The starting design is an 83-residue helical minibinder modelled against ThiS, a sulfur carrier protein from Eubacteriales.

Target sequence: MKINGVQKTYADNISVSELLKQEGYLREQVAVELNEEIVSKDAYDTSLLKDSDVVEVVSFMGGGSR

Starting design: MSYREILEILASDKRIAARMLRKHKRQLQEHPENANDINAMTGIIADLHSGKPDAIEDALAYFKNHPGVAEQFAKDFREVLAQ

Backbone model:
């Protein structure tokens, strides 16, 4: 699995939510791309990952926060 | 195209939204001095895909108060569409 351009190995069928936790991201401070599509935050727990996946994690600091 | 129309497209098209995110990630790497504005733009896109019920209205309110960010957001959107 490639994460931010870096090849890494995780167990098959981990969720986006679990990936963020293991990589040290706070889900409310990031946007996630999976295979060139944004992942909806309400799908983080149900979007399962496989070894062929390409993930980009984009950090931001409260922009547009209300 | 209006800012509302841009936001509606980004809310409905996960690939265009992802290309915007990638563009903003590069902008942050190249211009860290603009981090506040770039992070605001990334946050707007993230909110459109967060289940937040007022994401579009909140973004329009932000653009009204930050016209420079609004112009850059629209410019970035046009460039993404041209690819």

The binder's second helix lies across the target's acidic E33, E36 and E37, touches its nonpolar A31 and I38, and reaches its E56–V58 strand. The third helix rests against target F60, and the following loop meets target I38 and K41. All structures and outcomes here are computational predictions, scored at the interface rather than measured. Each mutant is built from, and compared with, the best design so far, and swaps always refer to binder residues.

## Positions 47 and 49

With D47→E + H49→L, the modelled interface deteriorates sharply, and no reliable pose emerges. D47 has no consistent target contact, whereas H49, in the loop, leans on target I38 and makes a backbone hydrogen bond with target K41. Leucine could offer the same backbone bond, so it may be histidine's flat, polar ring that is missed, though the swaps cannot be separated.

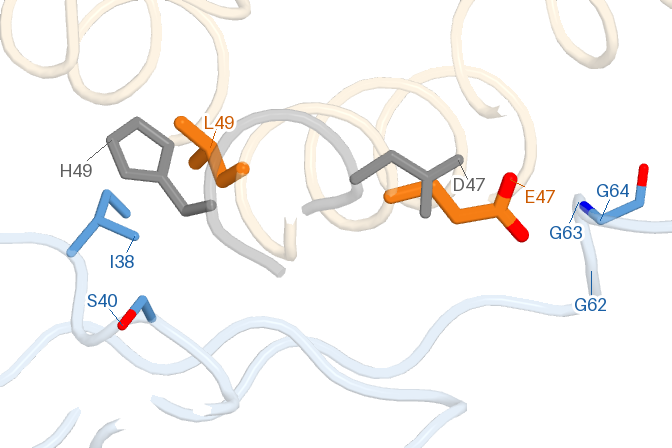
H49→L and D47→E near target I38, S40 and G62–G64, with old side chains in gray, new ones in orange and target residues in blue. The close-ups each come from a single predicted structure, whose polar contacts are dashed; the text follows the consensus of the predictions, so the two can differ.

## Positions 17 and 18

A17→L + A18→R is predicted to bind far worse and cannot be placed with confidence. Both alanines face the target from the second helix, A17 against I38 and A18 against E33, E36 and E37. Arginine looks attractive beside those glutamates, but where a methyl group already touches the target, larger side chains probably hold the helix away.

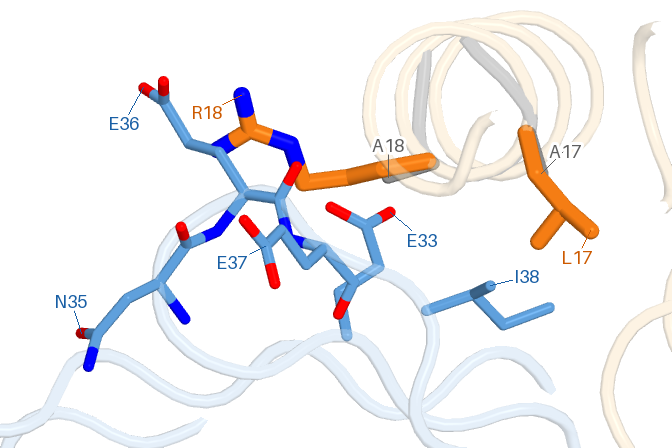
A18→R and A17→L, overlaid on the earlier pose, beside target E33 and N35–I38.

## Positions 14 and 46

The mutant K14→Q + A46→M is greatly inferior by the score, and its position on the target is uncertain. K14 normally lies along target E37 and I38, hydrogen bonding to I38 backbone to backbone, while A46 touches target F60. Glutamine removes a positive charge near an acidic patch and methionine adds bulk beside the ring, so either could be responsible.

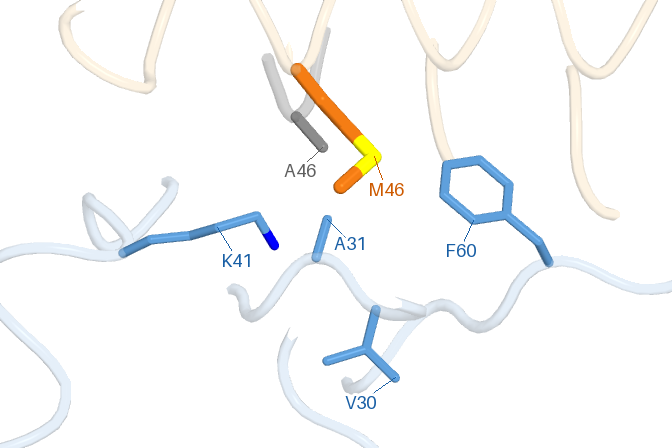
A46→M among target V30, A31, K41 and F60.

## Positions 49 and 62

H49→K + Y62→W is expected to be a much weaker binder, with no dependable pose. Y62, on the fourth helix, only grazes the target's tail at G64 and R66. H49 is more involved, and lysine would trade its ring on target I38 for a flexible, charged chain near target K41. This second failed replacement suggests, without proving, that histidine suits the site.

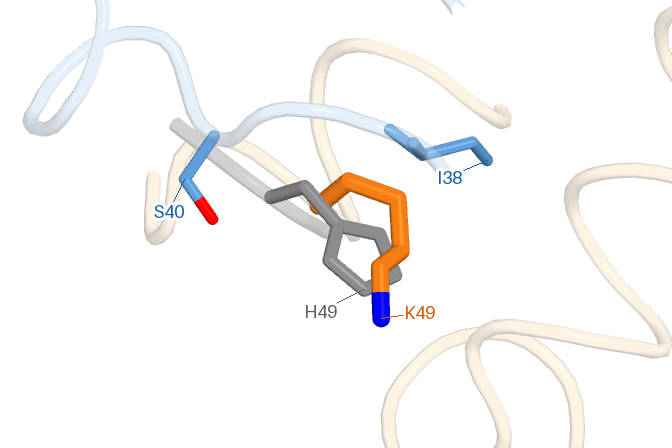
H49→K next to target I38 and S40.

## Positions 22 and 42

The modelled interface improves with R22→I + T42→V. On the third helix, valine replaces threonine's hydroxyl with a methyl group, keeping the contact with target F60 and adding V58, a plausible match for this nonpolar surface. I22 gives up arginine's salt bridge to target E33 and rests against E33 and E56 instead. Binder L21 also shifts from target I38 to V58. Neither swap can claim the gain alone, and both enter the best design so far.

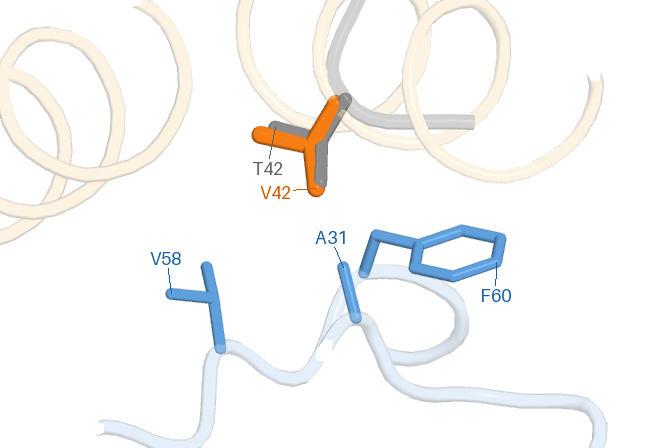
T42→V facing target A31, V58 and F60.

## Positions 14 and 28

K14→R + L28→K is expected to reduce affinity greatly, and the model finds no convincing pose. L28 makes no lasting target contact, which points suspicion at position 14. Arginine keeps the charge, but its broad tip may not fit where lysine lies along target E37 and I38.

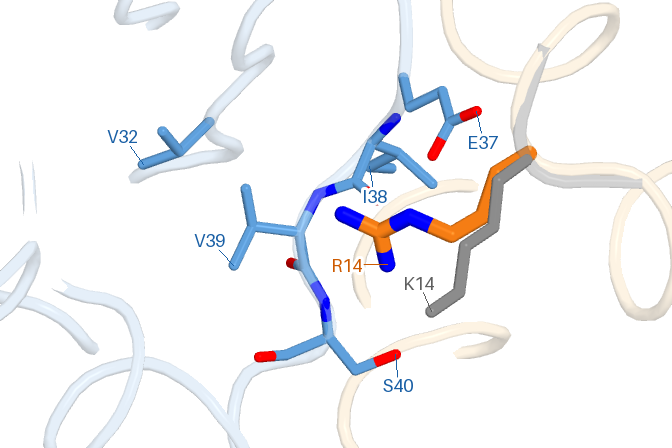
K14→R, overlaid on the earlier pose, near target V32 and E37–S40.

## Positions 14 and 46 again

K14→R + A46→S is also predicted to bind far worse, again without a trustworthy pose. Serine adds only a hydroxyl to the alanine that touches target F60. The swap shared with the previous mutant, arginine beside target E37 and I38, is the likelier cause.

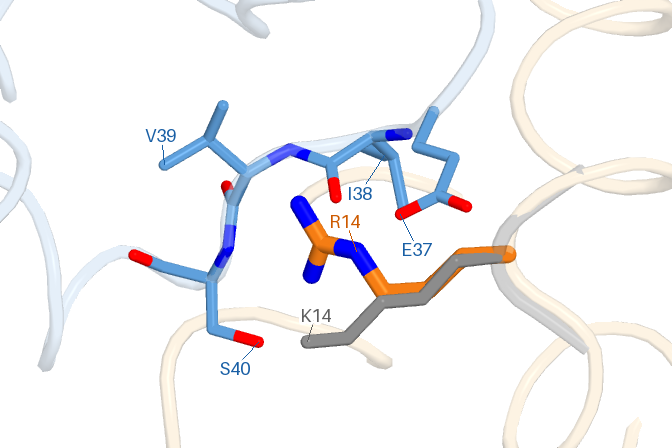
K14→R, superposed on the earlier pose, alongside target E37–S40.

## Positions 15 and 42

R15→M + V42→A causes a large deterioration in the modelled interface and leaves the pose unresolved. Methionine cannot reproduce R15's salt bridge to target E36, and alanine has less surface than valine to cover target V58 and F60. The mutant may therefore weaken an electrostatic and a hydrophobic anchor at once.

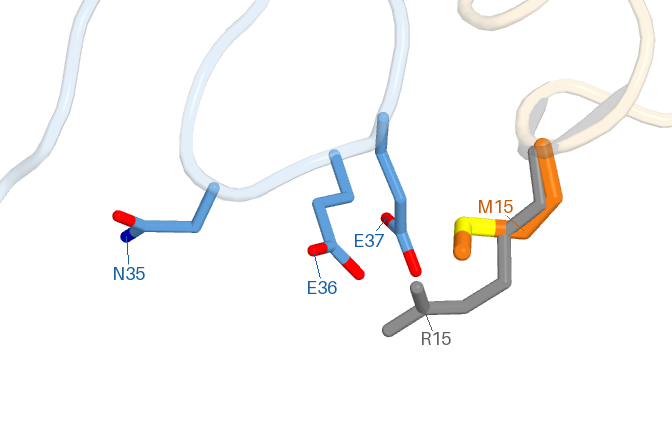
R15→M, overlaid on the earlier pose, opposite target N35, E36 and E37.

## Positions 18 and 22

A18→G + I22→R leaves the score essentially unchanged. Without its methyl group, position 18 only brushes target E33 and E37, while R22 forms salt bridges with target E33 and E56. The new charge pairs may offset looser packing and glycine's poor fit to a helix, or both effects may be small. Neither swap is kept.

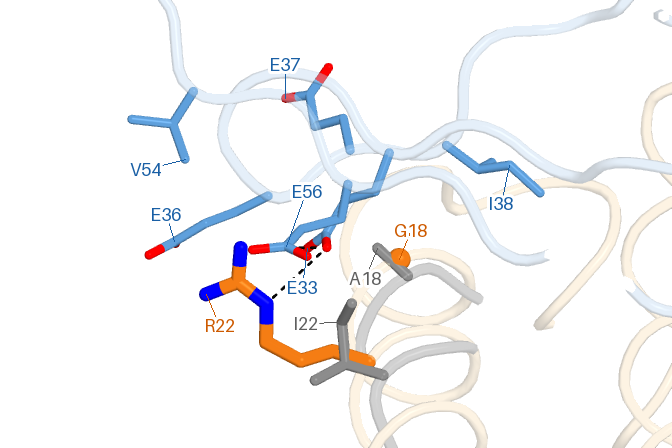
A18→G and I22→R with target E33, E36–I38, V54 and E56.

## Positions 39 and 45

The mutant N39→P + I45→N is expected to be a far weaker binder and has no credible pose. N39 sits against target F60, whereas I45 scarcely reaches target I38. Proline removes a backbone hydrogen-bond donor and asparagine makes a nonpolar position polar, so the third helix itself may be disturbed.

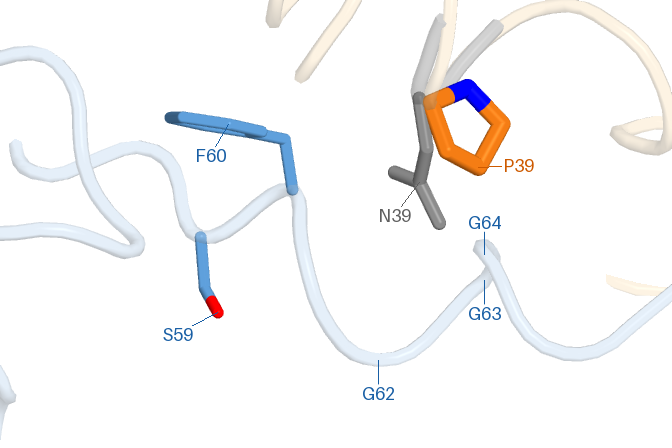
N39→P, superposed on the earlier pose, near target S59, F60 and G62–G64.

## Positions 24 and 36

H24→F + N36→S is inferior by the score. Neither histidine nor phenylalanine at 24 holds a contact with the target. N36 skims the target's tail at G63–S65, and the shorter serine skims only G63 and G64. Such faint contacts do not explain the decline.

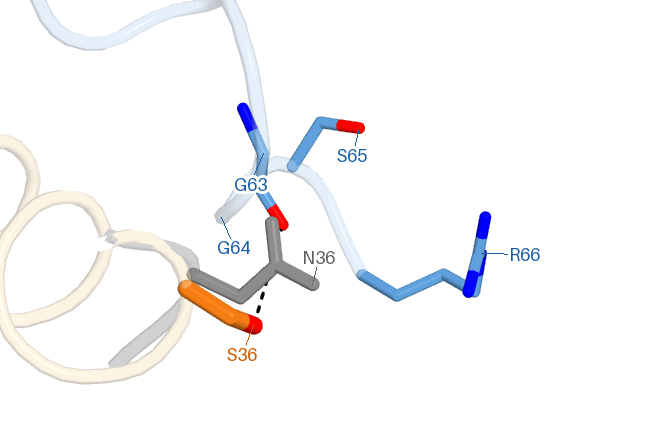
N36→S beside target G63–R66.

## Positions 14 and 50

With K14→R + S50→N, predicted binding is much worse and no pose is well supported. Asparagine enlarges a loop residue that touches target K41, which might contribute. However, arginine at 14 has now failed with three different partners, suggesting that positive charge alone is not enough beside target E37 and I38.

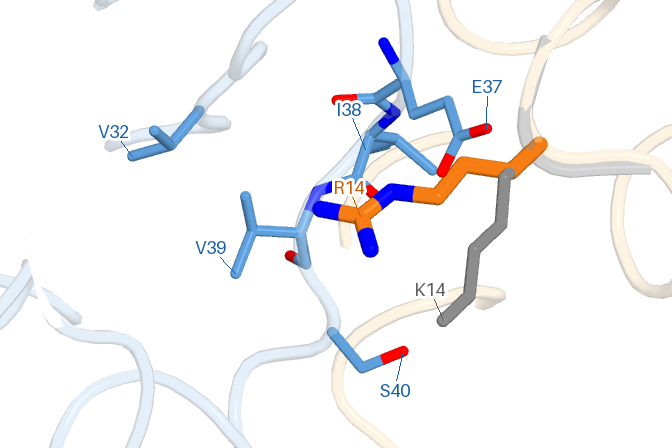
K14→R, overlaid on the earlier pose, with target V32 and E37–S40.

## Positions 22 and 51

I22→R + G51→P is expected to enhance affinity. R22 regains its salt bridge to target E33 while lying against E56. Proline touches target D42, where glycine had no regular contact, and may also stiffen the loop. Binder H49 now reaches target S40, and L21 returns from target V58 to I38.

Restoring arginine alongside G18 made no clear difference, which hints that proline matters, although it is never tested alone. This mutant becomes the best design so far, differing from the start by V42 and P51.

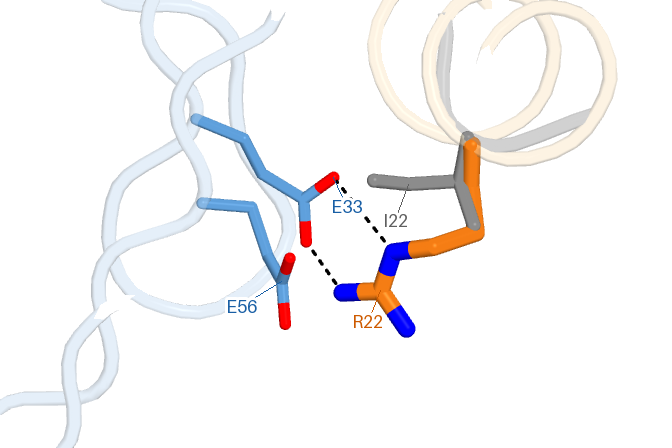
I22→R facing target E33 and E56.

## Another pairing at 14 and 46

The modelled interface deteriorates severely with K14→L + A46→Y, and the binder's placement is in doubt. Leucine puts a branched, uncharged group where lysine follows target E37 and I38. Tyrosine asks a large ring to fit where alanine already meets target F60. As with glutamine and methionine at these positions, lost charge and crowding are both plausible causes.

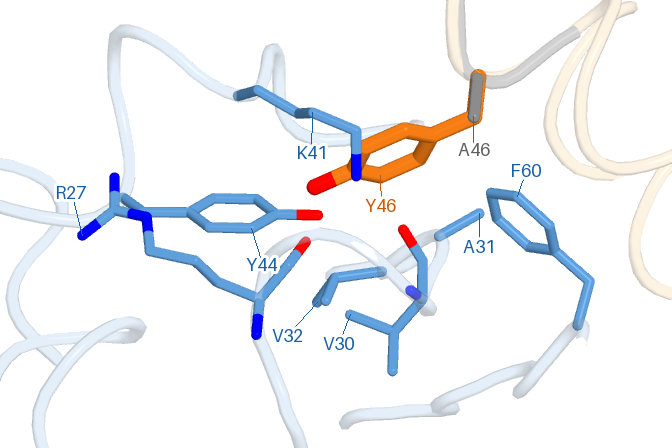
A46→Y, superposed on the earlier pose, among target R27, V30–V32, K41, Y44 and F60.

## Positions 21 and 43

L21→F + G43→N is far inferior by the score and yields no reliable pose. L21 fits against target A31 and I38, and G43 lies just within reach of target F60. Both swaps add volume close to the target, and phenylalanine, though still hydrophobic, may be the wrong shape for leucine's place.

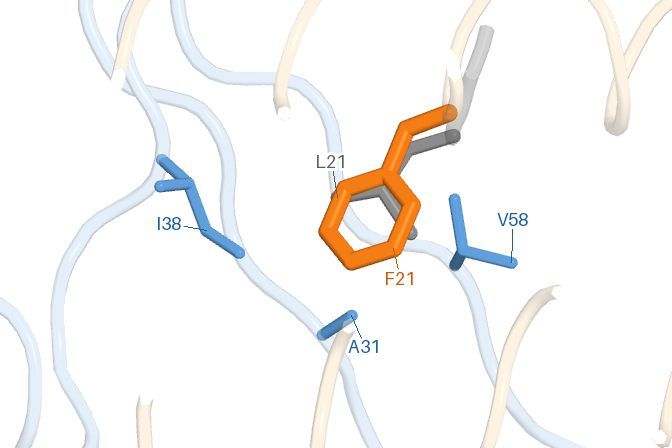
L21→F against target A31, I38 and V58.

## Positions 39 and 47

N39→T + D47→Q is predicted to bind about as well as the best design so far, and is not adopted. Threonine keeps asparagine's contact with target F60 but loses that with G63. Glutamine drops aspartate's glancing touch on target R66. These contacts with the target's tail appear to count for little.

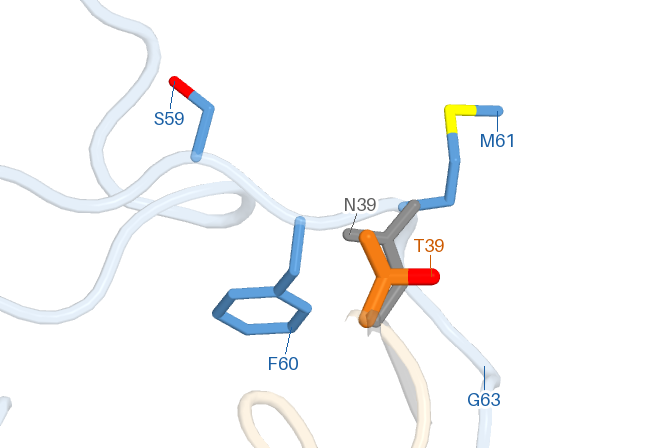
N39→T near target S59–M61 and G63.

## Positions 43 and 45

G43→W + I45→F is expected to reduce affinity substantially. Tryptophan does rest on target F60, but F45 loses isoleucine's light touch on target I38. Elsewhere, binder K14 no longer packs against target I38, and K25 loses its hydrogen bond to the target's V57 backbone. L21 gains target V58, and H49 trades packing on target S40 for a backbone hydrogen bond. The added bulk seems to shift the binder, costing more than the new contacts repay.

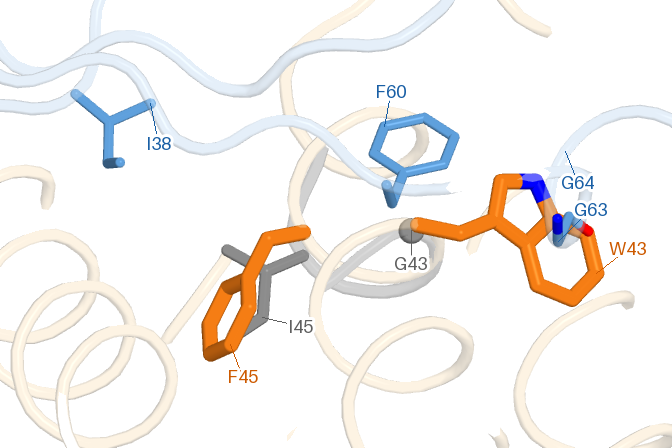
G43→W and I45→F with target I38, F60, G63 and G64.

## Positions 28 and 46

L28→K + A46→S is superior by the score. Leucine only grazes target V58 and S59, whereas lysine reaches out to hydrogen bond with the S59 backbone. Serine stays against target F60 and adds a hydrogen bond to target K41, so a small polar group seems to suit this spot. Binder H49 loses its contact with target S40.

Both swaps are carried forward, with the credit undivided. Each failed earlier alongside K14→R, which strengthens the case against that arginine and shows how a paired swap can obscure its partner's effect.

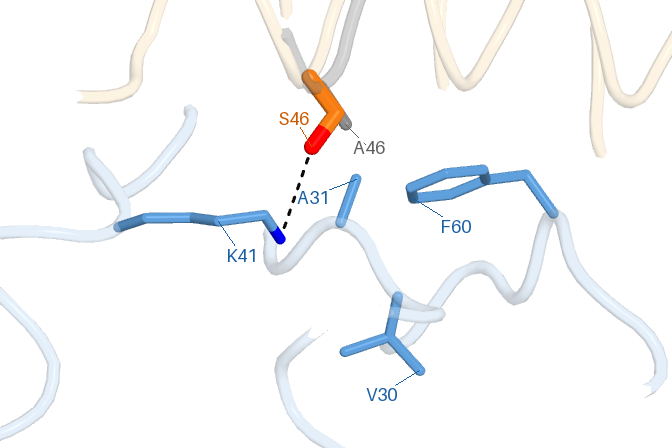
A46→S among target V30, A31, K41 and F60.

## Positions 15 and 21

R15→L + L21→F is expected to be a much weaker binder. L15 still touches target E37 but forfeits arginine's salt bridges to E36 and E37. F21 keeps leucine's partners, target A31 and I38, yet binder K25 loses its bond to the target's V57 backbone and P51 leaves target D42. Lost charge pairing and a ring that nudges the binder aside could both contribute, consistent with the earlier failures at each position.

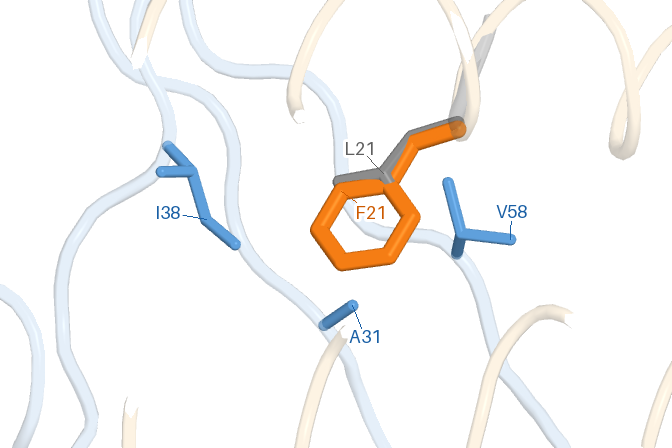
L21→F beside target A31, I38 and V58.

## What the predictions favor

The best design overall carries L28→K + T42→V + A46→S + G51→P, with R22 back as it began. It is predicted to bind far better than the starting design, and its interface is modelled with confidence.

Final design: MSYREILEILASDKRIAARMLRKHKRQKQEHPENANDINAMVGIISDLHSPKPDAIEDALAYFKNHPGVAEQFAKDFREVLAQ

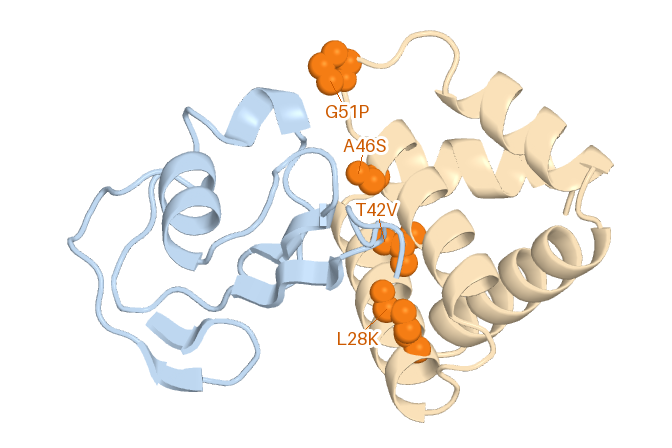
The final complex, with the target in pale blue, the binder in pale orange and side chains that differ from the start as orange spheres.

Along the binder's second helix, the predictions favor positive side chains facing the target's acidic surface: lysine specifically at 14, beside E37 and I38, and arginine at 15, paired with E36 and E37. Position 22 is more forgiving, accepting arginine or isoleucine near target E33. K25, never varied, links to target N4, E56 and the V57 backbone, and lysine at 28 extends this polar edge to target S59.

The nonpolar target patch of A31, I38, V58 and F60 appears to want modest side chains: alanine at binder positions 17 and 18, leucine at 21 and valine at 42. Serine at 46 can touch target F60 while bonding to K41. In the binder's loop, the models favor keeping H49 and S50, which meet target I38 and K41, with proline at 51 against target D42.

The predictions argue against replacing K14 or H49, removing the charge at 15, putting proline at 39, or adding bulk at 17, 18, 21, 43 and 46. Because every swap was tested in a pair, these are inferences, but the modelled gains come with small, well-placed contacts, and every mutant that introduces a large aromatic ring fares worse.